A nanobody against a Micromonosporaceae carrier domain

The surface covered by this nanobody lay along a helix of the target, a carrier domain-containing protein from Micromonosporaceae, and continued into the loop that follows it. Aliphatic side chains were exposed along the helix, with glutamates and an arginine among them, and the loop led into an acidic stretch. Nothing here was measured: both the structures and the effects of the substitutions came from a structure prediction model.

Target sequence: MTDVFHRVRRVIATVAKIPEADIKPENPVTGLANVDSIVLLEVVARTELELGIEIDEEALFGIATVGEFVTACEQQLAEDEKGDNDGTTTQAAPDRAAGDVLRA

Starting nanobody: QVKLQESGGGLVQPGESLTLSCAVSVRGFSRAFLGWYRQAPGKQREMVASITAGGLKIYLDSVKGRFTVSRDNTKNTVKLQMNSLKPEDTAIYYCNALVYEDGEIREYWGQGTQVTVSS

Computed backbone of the complex, before any changes:
């Protein structure tokens, strides 16, 4: 039961220097205290490092809330597992990446 | 042994260009968070440009449109193209990398390279 939300929340809290309790899934990322574009990019970068994933611009398209960002991270993690799995998966467009992009 | 080695600094005139390069010998370079920072005498070090593993970039407002950060994962290098240089860009420029090693995120710095833009 990976707790991607809790890991992302801790990253945000650390970079933005705010209490974890102030970070909820429904919060707009731009509405969190001390969060500007520099903080957001560092949050993305540290999340990539923490989870072992790559988050490109297409993966972030349309994301407004913390919960949406967490979902994008979960989708990237699932794509890594998909490299070992032939099953059908529900991957949101537009970054479905032709389904066979798995493994680097 | 992790090593960051900057090159490309020097003395230039206003309006000229320089390209800084940093060779980064670290495992997991392709997933590293890479950046360029600068420090002028008597001032605090500030982020100039950064680039994520996923290719996202950010720039200090005062350098937007003049500076471009890029990475080459096959040569393990990060570069900073600096165009239209101004005297206020004078500083020591540092290469920075965050990497995931041994269960944690670790930060590494280069020794810095001097950029001087004479007025």
């Amino acid at each position: 039961m990976t707790d991607v939300f809790h890991r992302v929340r801790r990253v945000i809290a650390t970079v933005a220097k705010i209490p974890e309790a102030d970070i909820k899934p429904e919060n707009p990322v731009t509405g969190l205290a001390n969060v500007d574009s520099i903080v957001l990019l560092e949050v993305v970068a540290r999340t990539e490092l923490e989870l072992g994933i790559e988050i490109d611009e297409e993966a972030l398209f349309g994301i407004a809330t913390v919960g949406e960002f967490v979902t994008a991270c979960e989708q990237q993690l699932a794509e890594d597992e998909k490299g070992d799995n032939d099953g059908t998966t529900t991957q949101a467009a537009p970054d479905r990446a032709a389904g066979d992009v798995l493994r680097a | 042994q992790v090593k960051l080695q900057e090159s490309g600094g020097g003395l230039v005139q206003p309006g000229e260009s320089l390209t800084l390069s940093c060779a980064v010998s670290v495992r997991g370079f392709s997933r590293a968070f890479l950046g360029w920072y600068r420090q002028a005498p008597g001032k605090q070090r500030e982020m100039v440009a950064s680039i994520t593993a996923g290719g996202l970039k950010i720039y200090l407002d005062s350098v937007k449109g003049r500076f471009t950060v890029s990475r080459d994962n096959t040569k393990n290098t990060v570069k900073l193209q600096m165009n239209s240089l101004k005297p206020e860009d004078t500083a020591i420029y540092y290469c920075n990398a965050l990497v995931y090693e041994d269960g944690e995120i670790r930060e590494y710095w280069g020794q810095g390279t001097q950029v001087t833009v004479s007025s």

Numbering is sequential along each chain and follows no antibody scheme. In the starting model, the binder's Phe33, Met47, Thr52, Leu56 and Ile58 covered the target surface around Ile38, Leu41 and Ala45, while the backbone of Ala53 and Gly54 hydrogen-bonded to target Glu48. From CDR3, Leu98, Tyr100 and Ile105 lay over target Arg46 and Leu49, and Arg31 of CDR1 reached target Gly52. Each mutant was compared with its parent, the best design up to that point.

1. Phe33→Tyr, in CDR1, was predicted to be helpful and became the parent. The phenylalanine had rested on target Leu41 and Ala45; tyrosine kept both and also reached Glu42. Nearby, the binder's Leu56 traded target Val44 for Leu41. A ring with a polar tip plausibly suits a spot where nonpolar surface meets a carboxylate, although the new contact was modelled as packing, with no hydrogen bond.

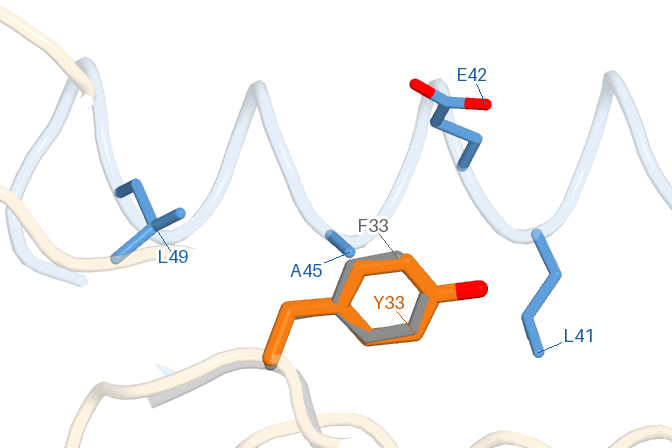
Phe33→Tyr beside target Leu41, Glu42, Ala45 and Leu49, with the old side chain in gray, the new one in orange and target residues in blue. Dashes in these pictures mark polar contacts in a single prediction; the discussion ignores those that don't recur across predictions.

2. Ala53→Thr, in CDR2, ranked far lower. The alanine had hydrogen-bonded to target Glu48 through its backbone, and with threonine the model could not place the nanobody reliably. Threonine has the same backbone groups to offer, so the likely difficulty was fitting a larger side chain where the main chain must come close to the target.

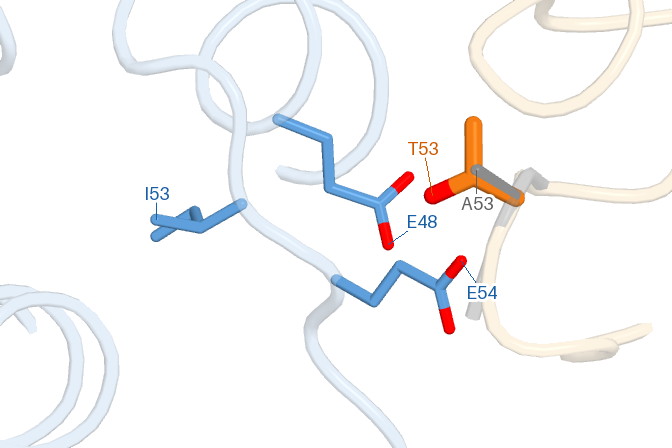
Ala53→Thr laid onto the parent's pose, near target Glu48, Ile53 and Glu54.

3. Ile58→Thr, also in CDR2, was predicted to be harmful. Isoleucine had spanned target Ser37, Ile38 and Leu41, whereas threonine retained only Leu41 and the nanobody shifted on the target. Both residues are β-branched, which suggests that the extra length and hydrocarbon surface of isoleucine were what suited this end of the helix.

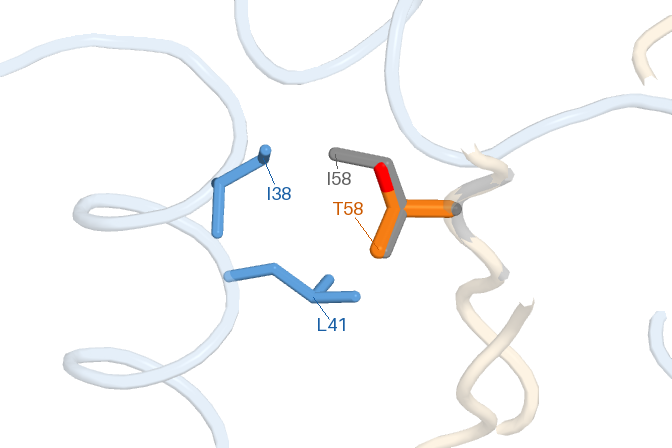
Ile58→Thr beside target Ile38 and Leu41, with the parent laid onto the mutant's pose.

4. With Tyr33→Asn, the design ranked far below the parent. The tyrosine had covered target Leu41, Glu42 and Ala45, and no dependable binding mode emerged in its absence. Asparagine is short and polar, and probably could not replace the broad surface that the ring had presented to the helix.

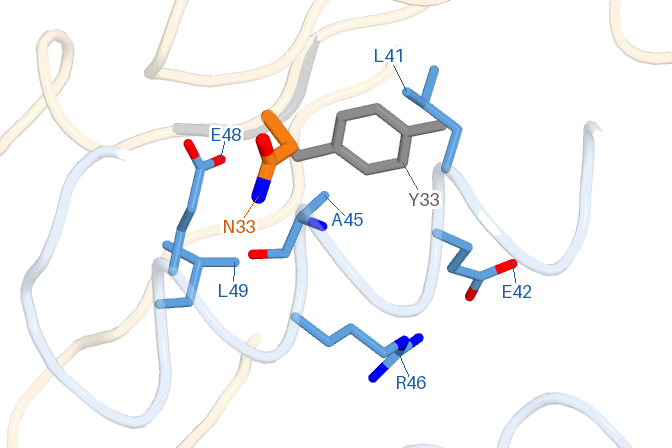
Tyr33→Asn laid onto the parent's pose, facing target Leu41, Glu42, Ala45, Arg46, Glu48 and Leu49.

5. Leu98→Phe, in CDR3, was predicted to be very harmful. Leucine had lain against target Arg46, but the mutant's position on the target was uncertain. Aromatic rings often stack well on arginine; here the larger, more rigid side chain may simply not have fitted the space that leucine occupied.

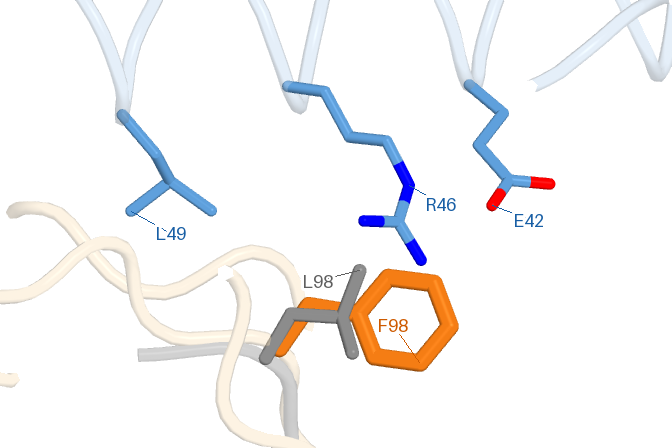
Leu98→Phe laid onto the parent's pose, near target Glu42, Arg46 and Leu49.

6. Gly54→Arg, in CDR2, ranked much lower. The glycine backbone had hydrogen-bonded to target Glu48, and the mutant gave no convincing complex. Although the neighbouring target surface is acidic, a positive charge brought no evident benefit. The loop may have had no room for a side chain, or may have needed a backbone conformation that glycine adopts most easily.

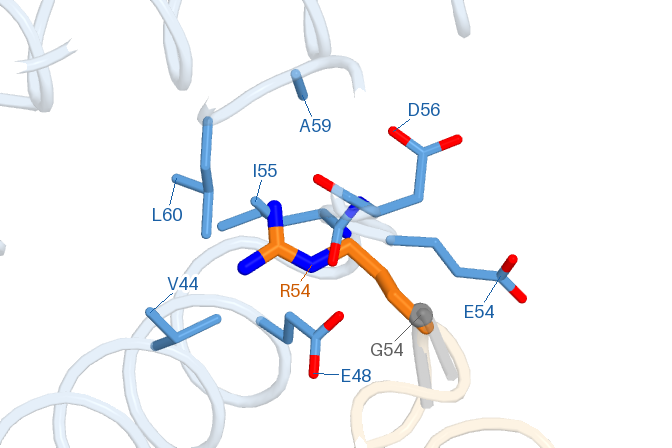
Gly54→Arg laid onto the parent's pose, among target Val44, Glu48, Glu54, Ile55, Asp56, Ala59 and Leu60.

7. For Glu107→Ser, in CDR3, the predicted effect was strongly harmful. The glutamate had made no persistent contact with the target, yet the model lost confidence in the complex once it was replaced. The contacts did not explain this result; an indirect role in holding the shape of CDR3 is only a possibility.

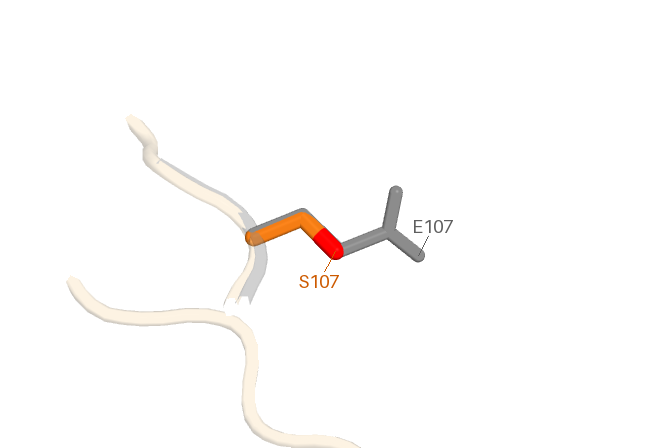
Glu107→Ser laid onto the parent's pose, with no target residue close enough to be drawn.

8. Leu56→Asp, in CDR2, ranked far lower. Leucine had been in contact with target Leu41 and Glu57, while the aspartate mutant could not be positioned with any certainty. The substitution removed a hydrophobic partner for Leu41 and introduced a carboxylate near target Asp56 and Glu57, so lost packing and charge repulsion could both have contributed.

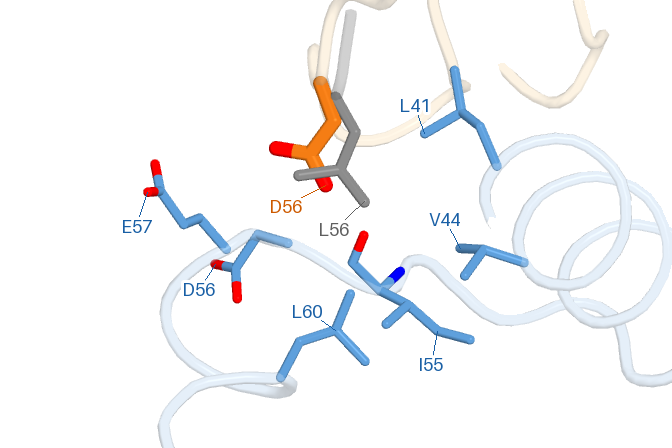
Leu56→Asp laid onto the parent's pose, near target Leu41, Val44, Ile55, Asp56, Glu57 and Leu60.

9. Tyr33→Arg was predicted to be harmless, ranking about level with the parent, and tyrosine was kept. Arginine formed a salt bridge with target Glu42 and still touched Ala45, but gave up the ring's contact with Leu41. The nanobody shifted, and its Leu56 moved from target Leu41 back to Val44. The ion pair appeared to offset the lost packing. Unlike asparagine, arginine is long enough to offer both a hydrocarbon stem and a charged tip.

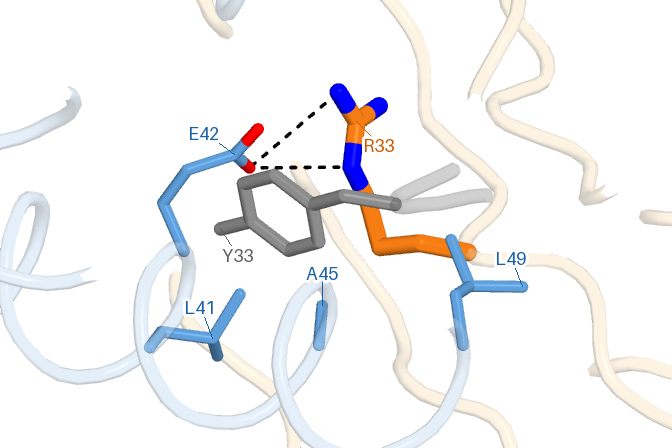
Tyr33→Arg beside target Leu41, Glu42, Ala45 and Leu49.

10. Gly54→Val was predicted to do substantial harm. In place of the parent's complex, with its backbone hydrogen bond from this residue to target Glu48, the model found no trustworthy arrangement. Valine is uncharged and smaller than arginine, so the similar result pointed to crowding or backbone strain more than to charge.

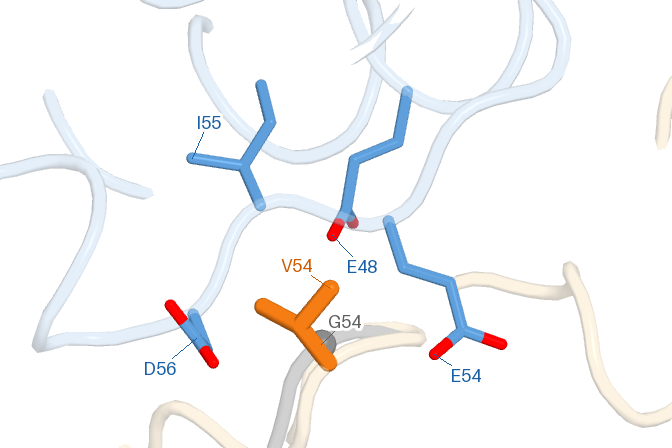
Gly54→Val laid onto the parent's pose, near target Glu48, Glu54, Ile55 and Asp56.

11. Tyr100→Gln, in CDR3, ranked higher and was carried forward as the new parent. Tyrosine had leaned against target Leu49, whereas glutamine hydrogen-bonded to that residue's backbone. The binder's Arg31 also regained its packing against target Gly52. Leu49 lies near the end of the helix, where carbonyl groups tend to lack partners, and a flexible amide may have made better use of that position than a ring.

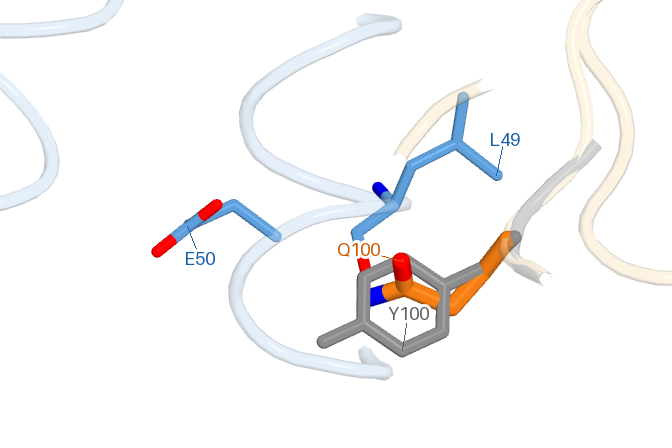
Tyr100→Gln beside target Leu49 and Glu50.

12. Arg31→Leu, in CDR1, was predicted to be helpful, and this mutant took over as the parent. Arginine had both touched target Gly52 and hydrogen-bonded to its backbone. Leucine lost the hydrogen bond but stayed against Gly52 and extended the contact to target Ile53. Close nonpolar packing on this loop seemed to be worth more than an exposed hydrogen bond, for which water competes.

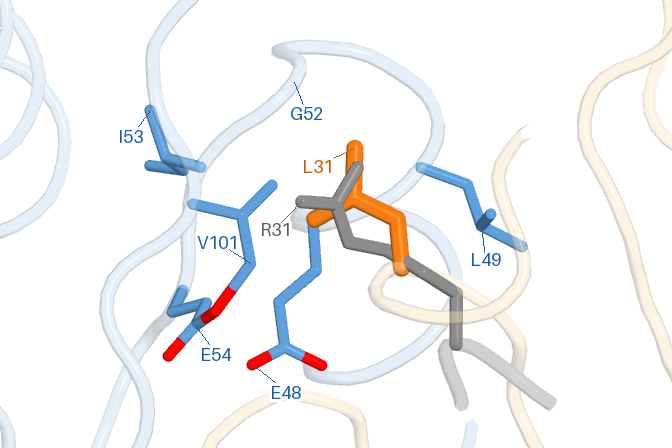
Arg31→Leu among target Glu48, Leu49, Gly52, Ile53, Glu54 and Val101.

13. Thr52→Leu, in CDR2, ranked far below the parent. Threonine had sat against target Leu41 and Ala45, and with leucine the placement of the nanobody became unreliable. Although that patch is hydrophobic, the larger side chain may have held CDR2 away from the helix. Loss of the hydroxyl could also have affected the loop itself.

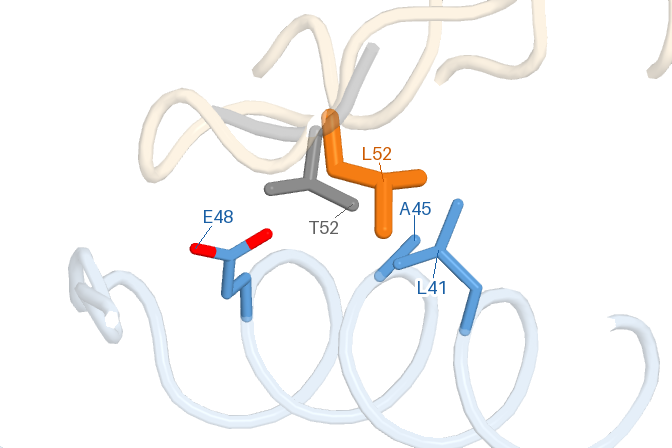
Thr52→Leu laid onto the parent's pose, facing target Leu41, Ala45 and Glu48.

14. Leu31→Ala was predicted to be very harmful. The leucine's contacts with target Gly52 and Ile53 disappeared, and alanine only grazed Leu49. The nanobody settled in a shifted position, with its Leu56 now touching target Asp56. Nonpolar character alone was apparently insufficient: arginine and leucine could both reach the target loop, whereas a methyl group fell short.

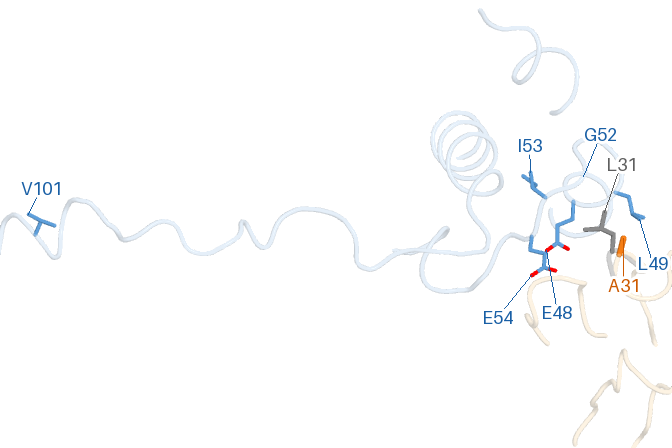
Leu31→Ala near target Glu48, Leu49, Gly52, Ile53, Glu54 and Val101.

15. Gly54→Ala ranked much lower. Adding just a methyl group to the residue whose backbone had bonded to target Glu48 left the model without a credible complex. Together with the arginine and valine mutants, this suggested a need for glycine itself, whether for its conformational freedom or for the close approach it allows.

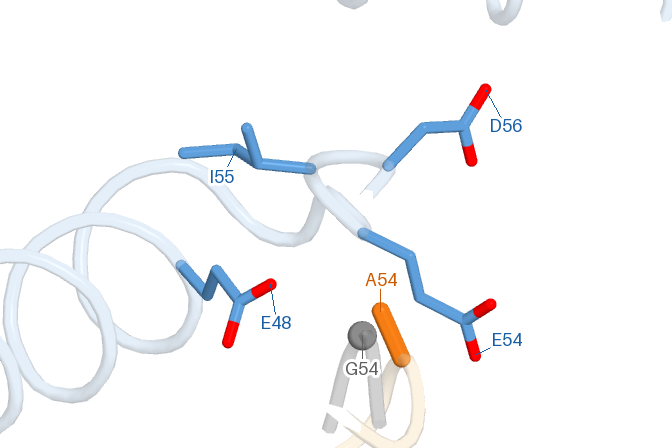
Gly54→Ala near target Glu48, Glu54, Ile55 and Asp56.

16. Ala53→Trp was predicted to be severely harmful. Alanine had supplied a backbone hydrogen bond to target Glu48, and the tryptophan mutant had no well-defined place on the target. As with threonine, the simplest inference was that added bulk kept this part of CDR2 from seating against the glutamate.

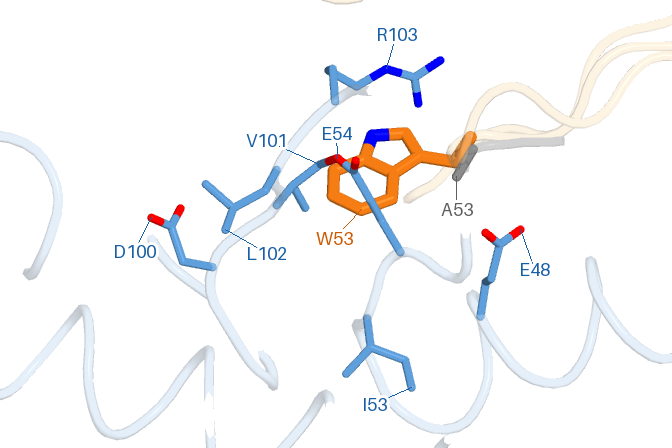
Ala53→Trp laid onto the parent's pose, near target Glu48, Ile53, Glu54, Asp100, Val101, Leu102 and Arg103.

The best design overall was mutant 12, which carried Arg31→Leu + Phe33→Tyr + Tyr100→Gln. It ranked far higher than the starting nanobody, and its interface was predicted with confidence.

Final nanobody: QVKLQESGGGLVQPGESLTLSCAVSVRGFSLAYLGWYRQAPGKQREMVASITAGGLKIYLDSVKGRFTVSRDNTKNTVKLQMNSLKPEDTAIYYCNALVQEDGEIREYWGQGTQVTVSS

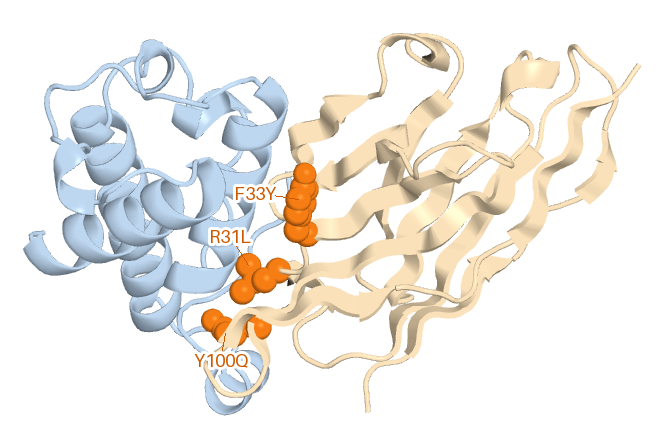
The final complex, with the target in pale blue, the nanobody in pale orange and the side chains that differ from the start as orange spheres.

Against this target, the predictions favored close coverage of the helix around Ile38, Leu41 and Ala45. Binder position 33 needed a large side chain, and did best with one that also reached target Glu42, either tyrosine or, about equally, arginine. Hydrophobic residues were preferred at 56 and 58, and the compact threonine at 52. Target Glu48 was met by the binder's backbone, with alanine at 53 and glycine at 54.

Toward the end of the helix and in the loop beyond, the predictions favored glutamine at binder position 100 to bond with the backbone of target Leu49, and leucine at 31 to cover target Gly52 and Ile53. The binder's Leu98 was better than an aromatic ring against target Arg46. Its Met47 and Ile105 also contributed contacts, but were never varied.

The changes to avoid, by these predictions, were added bulk at binder positions 52, 53, 54 and 98, short side chains at 31 and 33, a smaller polar residue at 58, and a negative charge at 56 beside the target's acidic stretch. The binder's Glu107 was also best retained, even though it had no steady contact with the target.